# Side-chain changes in a minibinder against a Puccinia sorghi DUF4219 protein

The surface that the binder covers is largely helical, a mixture of hydrophobic and charged side chains near the N-terminus of the target chain. The target is a DUF4219 domain-containing protein from Puccinia sorghi, possibly a single domain of it, and the binder is a 92-residue minibinder that meets it with its second and third helices. All structures and binding effects described here come from computation and are not experimental results.

Target sequence: MEKLDLIYLKLAIDSVPVLTQDNYSIWHTRILNYFDILKIKDYFLEGKGAISKDDSRNVRTILTAKIDASVHANVITHLNKDGALLIWKAIINFFASQHAN

Starting binder: MLEELERELREIEEIAREIEELTPDEEERKALRKIAKAARDLFQEIKAAFEAKASARGNGKLSEEELEEIRSDLRMFEEVKEQFEEYRDELQ

Predicted structure:
């Protein structure tokens, strides 16, 4: 049973593409699926609840690993690099501002 | 290469069904169905993206970068298959 949960989680992580200018919609959908598996989706979308220190670290690692270098340069700063929610919001805001163009 | 990806997916689905028949645990059967469904959904998205790109080009050919993306997806499915095979072997 525990092994099946790990297989499912790994598939969800591996299915997240590296975020580029061309694939935000797919990337966003797959990241939300990952949040849903961890049962932390409401925290990132609505600010409801809390997440564990381990979940926060894992999300930060995944978000950083799954963005292209040019996206990374535009969204990751010294001020947000240690905060999963801060990184998430920076990515969402970056792509929202691009659609305003 | 989509044919290879779909073949791996069908093997994942078949092994999942084999494990479902071996285990009396309904929660394990639910987990297996969930993984197989996720893999199937992922395949359908990959196929749709491939067909859209091939149509936009008009020649049906993929770039080397696009081909490498599909190879990466194939390795991902091969890993799921291997994990299911190992899980099945542990039940026997």
């Amino acid at each position: 049973m525990e092994k099946l949960d790990l297989i499912y989680l790994k598939l969800a992580i591996d299915s997240v593409p590296v975020l580029t200018q061309d694939n935000y919609s797919i990337w966003h959908t797959r990241i939300l699926n990952y949040f849903d598996i961890l049962k932390i989706k409401d925290y990132f979308l609505e600010g409801k609840g809390a997440i564990s220190k381990d979940d926060s670290r894992n999300v930060r690692t995944i978000l950083t690993a799954k963005i292209d270098a040019s996206v990374h340069a535009n969204v990751i700063t010294h001020l947000n690099k240690d905060g999963a929610l801060l990184i998430w919001k920076a990515i969402i805001n970056f792509f929202a501002s691009q659609h305003a163009n | 290469m989509l044919e290879e990806l779909e073949r791996e997916l069908r093997e994942i689905e078949e092994i999942a069904r084999e494990i479902e028949e071996l285990t009396p645990d309904e929660e394990e059967r639910k987990a297996l169905r969930k993984i197989a469904k996720a893999a199937r959904d992922l395949f359908q998205e990959i196929k749709a993206a491939f067909e859209a790109k091939a149509s936009a080009r008009g020649n049906g050919k993929l770039s080397e970068e696009e081909l490498e993306e599909i190879r990466s997806d194939l390795r991902m499915f091969e890993e799921v298959k291997e994990q299911f095979e190992e899980y099945r072997d542990e039940l026997q």

Each trial mutates the binder and is compared with the best design so far.

## 1. Ala38→Leu and Ser72→Arg

Ala38→Leu with Ser72→Arg is predicted to be favorable for binding. On the second helix, Ala38 only grazes the target's Tyr8 and Leu11, whereas leucine packs against both and reaches Ala12. Binder Leu42 also gains contact with Leu11. Position 72, on the third helix, makes no lasting contact before or after, so better hydrophobic filling at 38 is the likelier cause, although it is not isolated. Both mutations are carried forward.

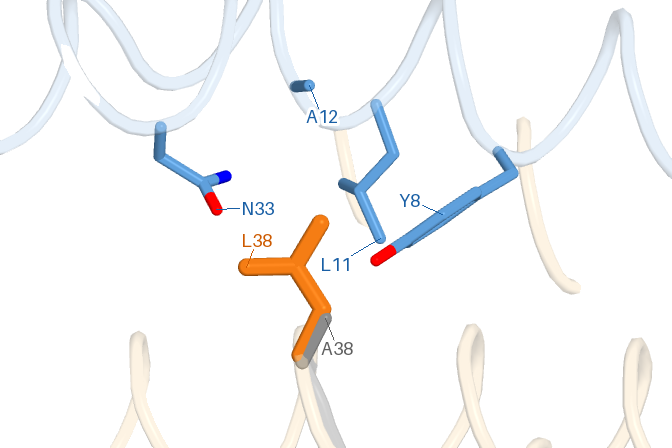
Ala38→Leu beside target Tyr8, Leu11, Ala12 and Asn33, with the old side chain in gray, the new one in orange and target residues in blue. Throughout, dashed lines are the polar contacts of just the one model drawn; the discussion ignores those that don't recur across predictions.

## 2. Ala31→Lys, Glu45→Ser and Glu86→Pro

Under Ala31→Lys, Glu45→Ser and Glu86→Pro, interaction with the target is expected to be disfavored. Lys31 keeps alanine's contact with target Leu4, adding Tyr8 and a salt bridge to Asp5. However, Ser45 reduces a salt bridge with target Arg30 to a hydrogen bond, and Pro86 gives up another with Lys3. Proline may also disturb the third helix. The set is discarded.

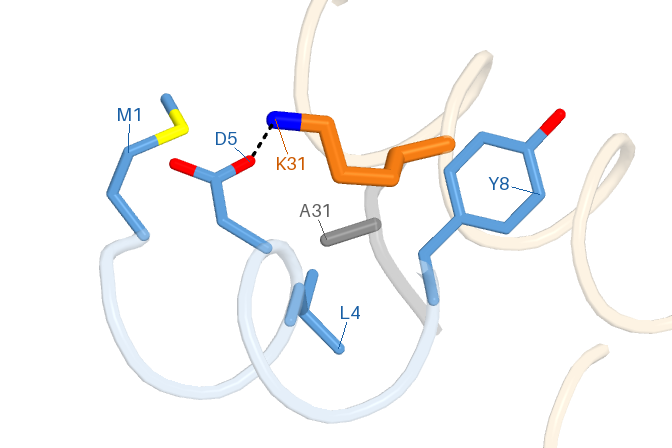
Ala31→Lys with target Met1, Leu4, Asp5 and Tyr8.

## 3. Leu42→Asp, Val80→Met and Tyr87→Asp

What Leu42→Asp, Val80→Met and Tyr87→Asp do to predicted binding is weaken it severely. Beforehand, Leu42 rests on the target's Leu11, Ser15 and Arg30, Val80 on Leu11, and Tyr87 on Lys3 and Leu4. The variant cannot be placed reliably on the target, so its contacts are unknown. Replacing two large packing residues with short, charged ones is a plausible cause. None is kept.

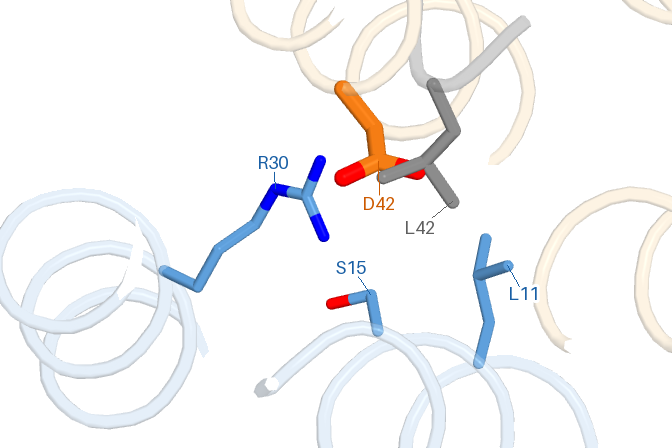
Leu42→Asp with target Leu11, Ser15 and Arg30.

## 4. Met76→Val

Met76→Val is favorable for modelled binding. On the third helix, methionine lies against target Leu11, Asp14 and Ser15, and valine retains only the first two. Elsewhere, binder Leu42 gains a backbone hydrogen bond to target Arg30, Glu45 meets Thr29, and Ala49 meets Ile26. The shorter side chain may let the second helix settle closer to the target. Val76 is retained.

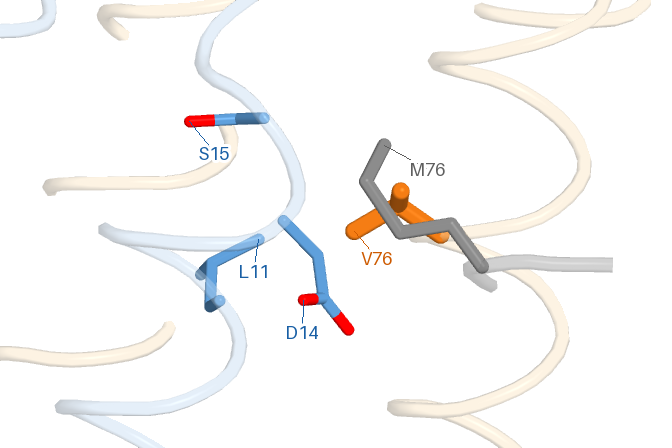
Met76→Val with target Leu11, Asp14 and Ser15.

## 5. Ile35→Val

With Ile35→Val, the interaction is predicted to be disfavored. Isoleucine on the second helix spans the target's Leu4, Ile7 and Tyr8, while valine, one carbon smaller, no longer reaches Leu4. The binder also loses contacts with target Ile26, Thr29 and Arg30. This hydrophobic patch appears to need the longer side chain, and Ile35 stays.

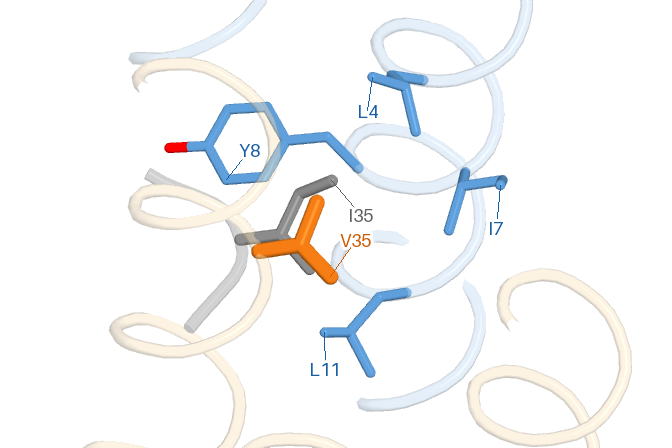
Ile35→Val with target Leu4, Ile7, Tyr8 and Leu11.

## 6. Glu28→Lys, Phe84→Leu and Glu86→Trp

The computed effect of Glu28→Lys, Phe84→Leu and Glu86→Trp is to weaken binding. Lys28 holds target Leu4 but loses Met1, Leu84 touches Ile7 as phenylalanine does, and Trp86 forfeits the salt bridge to Lys3 without replacing it. Both glutamate substitutions make the binder less negative near the target's positively charged N-terminus, which may contribute. All three are dropped.

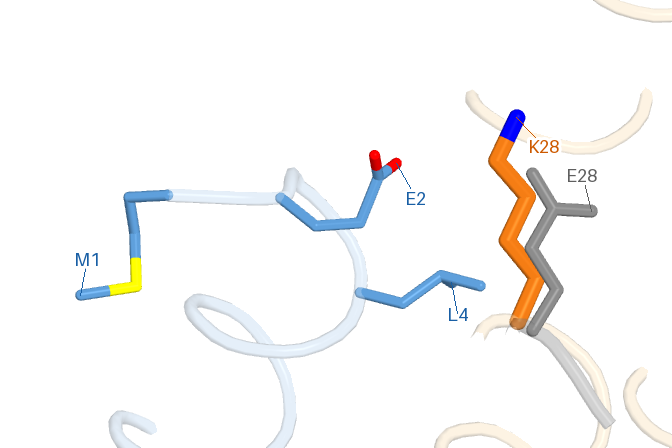
Glu28→Lys with target Met1, Glu2 and Leu4.

## 7. Asp73→Tyr, Val80→Thr and Gln83→Ala

Asp73→Tyr, Val80→Thr and Gln83→Ala, all on the third helix, are together predicted to be favorable. Position 73 trades a salt bridge with target Arg30 for packing on Ser15 and a hydrogen bond to its backbone. Binder Arg72 now bonds to the backbone of target Asp14, despite lying near the like-charged Lys66. Thr80 contacts target Ile7 and Leu11 more lightly than valine, and Ala83 preserves glutamine's contact with Ile7. The new backbone bonds may outweigh the losses, but no mutation can be credited alone. All three are carried forward.

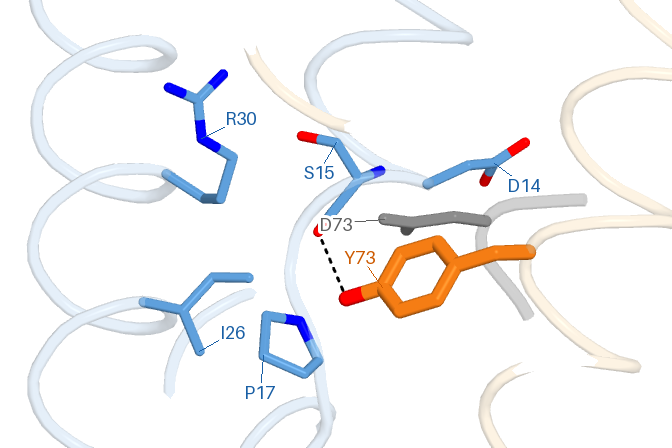
Asp73→Tyr with target Asp14, Ser15, Pro17, Ile26 and Arg30.

## 8. Tyr87→Phe

Under Tyr87→Phe, interaction with the target is expected to be essentially unaffected. Removing the hydroxyl removes a hydrogen bond to the backbone of target Met1, but the ring still lies on Lys3 and Leu4. Packing therefore seems to matter more here than that bond. Tyr87 remains.

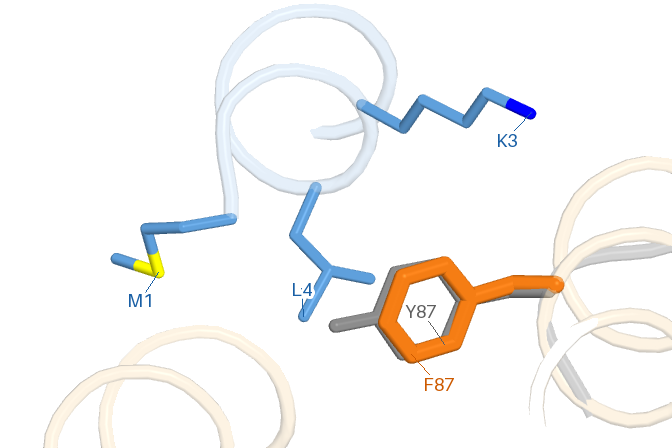
Tyr87→Phe with target Met1, Lys3 and Leu4.

## 9. Arg72→Ala and Glu86→Lys

What Arg72→Ala and Glu86→Lys do in the model is weaken binding. Alanine loses the hydrogen bond to target Asp14, and neighboring Tyr73 exchanges its bond to the Ser15 backbone for one to Arg30. Position 86 has no persistent contact in either design, although lysine could repel target Lys3 at a distance. Loss of the backbone bonds is a reasonable explanation, and the pair is set aside.

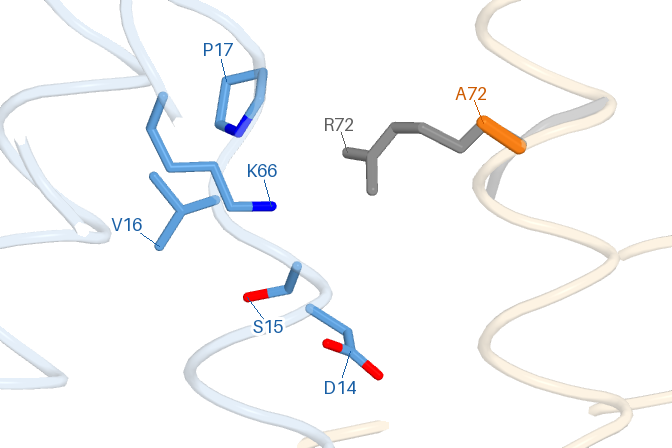
Arg72→Ala with target Asp14, Ser15, Val16, Pro17 and Lys66.

## 10. Glu28→Asp, Leu38→Glu and Tyr87→Phe

Glu28→Asp, Leu38→Glu and Tyr87→Phe have little net effect on predicted binding. Glu38 gives up target Ala12 but still packs on Tyr8 and Leu11, adding a salt bridge to Arg30 and a hydrogen bond to Asn33. These polar partners may offset the cost of placing a charge beside hydrophobic residues. Asp28 stays on target Leu4 and bonds to the Met1 backbone, while Phe87 loses its predecessor's bond there. The best design so far is unchanged.

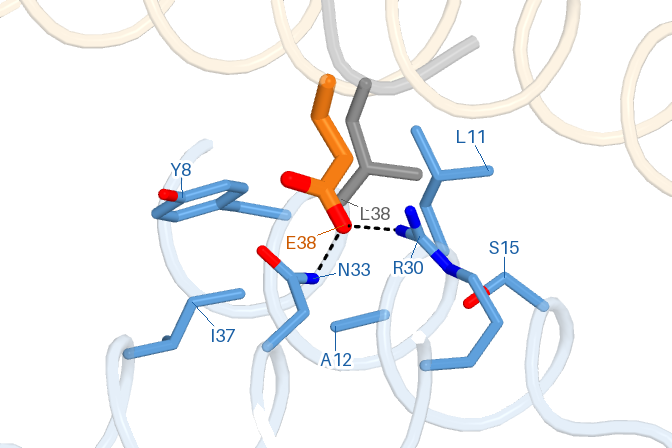
Leu38→Glu with target Tyr8, Leu11, Ala12, Ser15, Arg30, Asn33 and Ile37.

## 11. Glu79→Pro, Glu86→Leu and Tyr87→Leu

With Glu79→Pro, Glu86→Leu and Tyr87→Leu, the modelled interaction is disfavored. Pro79 replaces a salt bridge to target Lys10 with simple packing and probably strains the third helix. Leu87 keeps target Leu4 but loses Lys3 and Met1, while position 86 stays out of contact. Either the proline or the missing ring could be responsible. None is adopted.

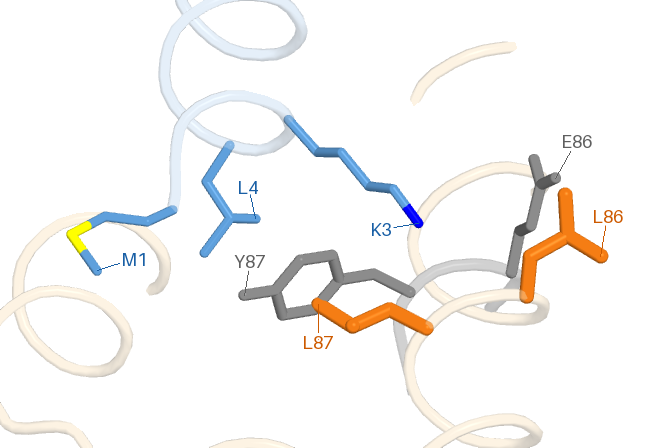
Tyr87→Leu and Glu86→Leu with target Met1, Lys3 and Leu4.

## 12. Glu79→Ser

Glu79→Ser is computed to leave binding about as it is. Glutamate pairs with target Lys10 but also sits near the negative Asp14. Serine hydrogen-bonds to Lys10 without that repulsion, so the loss and the relief may cancel. Glu79 is kept.

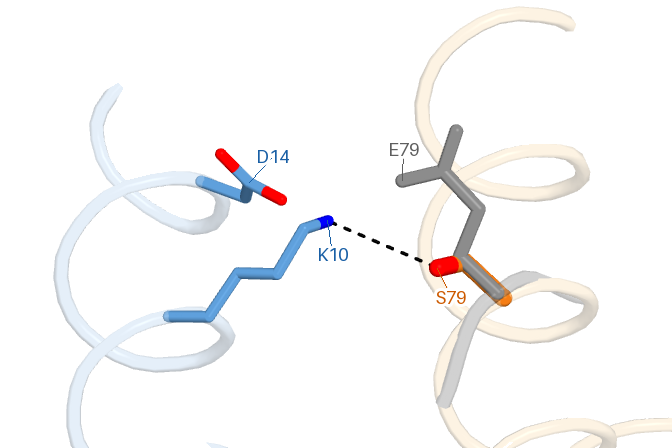
Glu79→Ser with target Lys10 and Asp14.

## 13. Glu28→Thr

Glu28→Thr has no appreciable effect on predicted binding. Threonine only brushes target Met1 and Leu4, on which glutamate packs, and binder Tyr87 loses its hydrogen bond to Met1. Close contact at this end of the second helix seems dispensable. The mutation is not carried forward.

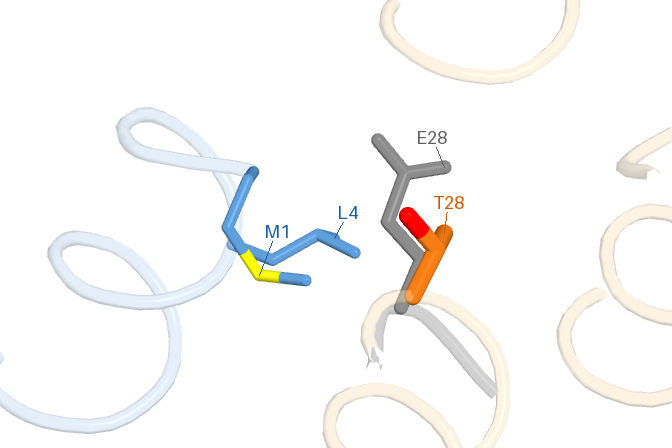
Glu28→Thr with target Met1 and Leu4.

## 14. Ala39→Tyr and Arg72→Tyr

Under Ala39→Tyr and Arg72→Tyr, the interaction is predicted to be strongly disfavored. Tyr72 preserves the hydrogen bond to target Asp14. Tyr39 presses on target Leu11, which alanine scarcely reaches, while binder Ile35 loses Ile7 and Leu38 loses Ala12. The ring at 39 may be wedging the second helix away, though it is not tested alone. Both are discarded.

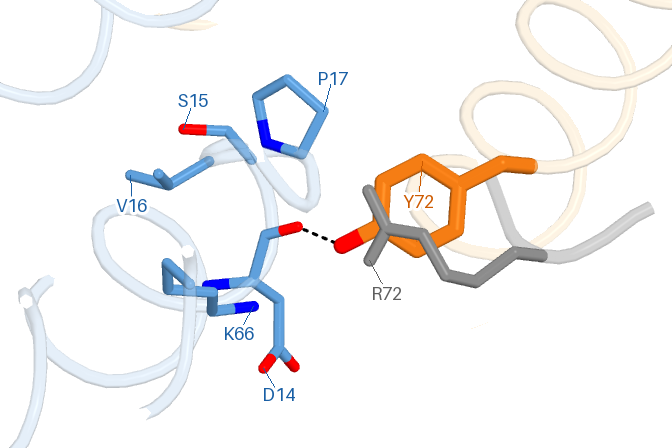
Arg72→Tyr with target Asp14, Ser15, Val16, Pro17 and Lys66.

## 15. Glu79→Ser and Thr80→Ile

What Glu79→Ser and Thr80→Ile do to modelled binding is leave it roughly unchanged. Ser79 gives up the salt bridge and barely reaches target Lys10, while Ile80 packs more fully than threonine on Ile7 and Leu11. Since serine alone makes little difference, the extra packing apparently adds little. Neither is kept.

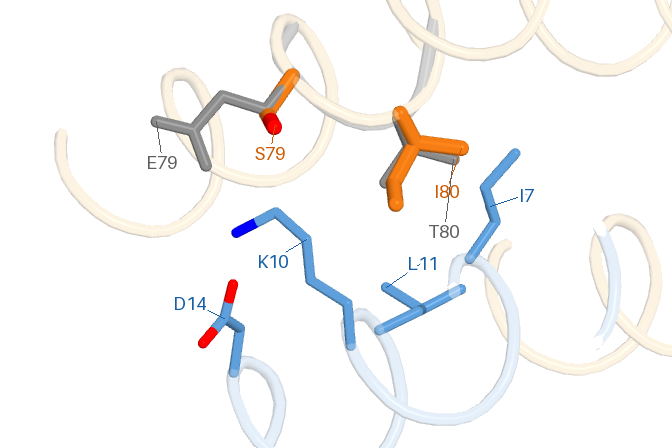
Thr80→Ile and Glu79→Ser with target Ile7, Lys10, Leu11 and Asp14.

## 16. Leu32→Ile, Leu38→Trp and Ala39→His

Leu32→Ile, Leu38→Trp and Ala39→His are predicted to be highly unfavorable. Ile32 retains contact with target Leu4. Trp38 keeps Tyr8 and Leu11, exchanges Ala12 for Ser15 and bonds to Asn33, while His39 packs on Leu11. Around them, binder Glu28, Ile35 and Leu42 lose target Leu4, Ile7 and Ser15, respectively. As in trial 14, a ring at 39 coincides with lost neighboring contacts, suggesting overcrowding, to which tryptophan may add. The set is dropped.

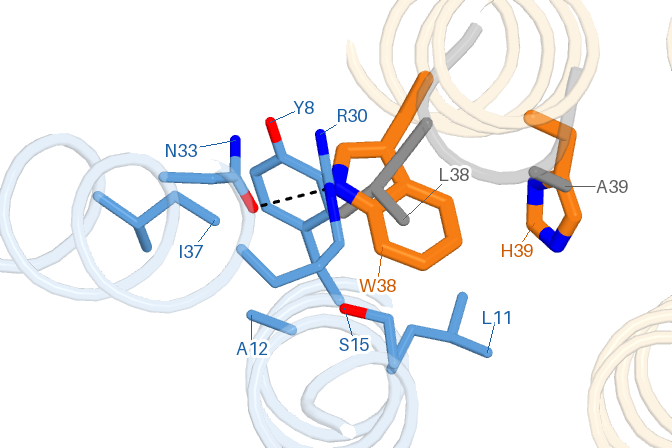
Leu38→Trp and Ala39→His with target Tyr8, Leu11, Ala12, Ser15, Arg30, Asn33 and Ile37.

## What the target asks of a binder

The best design overall comes from trial 7 and carries Ala38→Leu, Ser72→Arg, Asp73→Tyr, Met76→Val, Val80→Thr and Gln83→Ala. It is predicted to bind far better than the starting design, with a confidently modelled interface.

Final binder: MLEELERELREIEEIAREIEELTPDEEERKALRKIAKLARDLFQEIKAAFEAKASARGNGKLSEEELEEIRRYLRVFEETKEAFEEYRDELQ

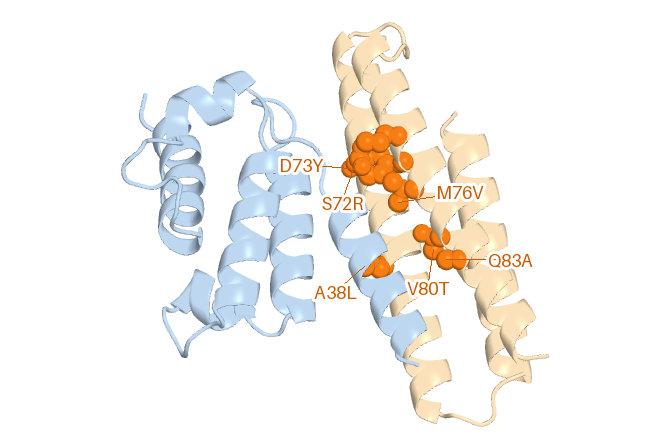
The final complex, with the target in pale blue, the binder in pale orange and side chains that differ from the start as orange spheres.

The predictions favor closely fitted coverage of the target's Leu4, Ile7, Tyr8 and Leu11. On the binder, this means isoleucine over valine at 35, a medium-sized residue such as leucine at 38, and probably leucine at 42 and an aromatic ring at 87. Valine is preferred to methionine at 76. Arg72 and Tyr73 supply hydrogen bonds to the target backbone at Asp14 and Ser15, while binder Glu45 and Glu90 pair with target Arg30 and Lys3. Positions 28, 79 and 80 tolerate some variation.

The predictions argue against rings at 39, prolines in the third helix and aspartates at 42 and 87. Every variant that replaces Glu86 also fares worse. These warnings all come from combined mutations, so the share of each remains uncertain.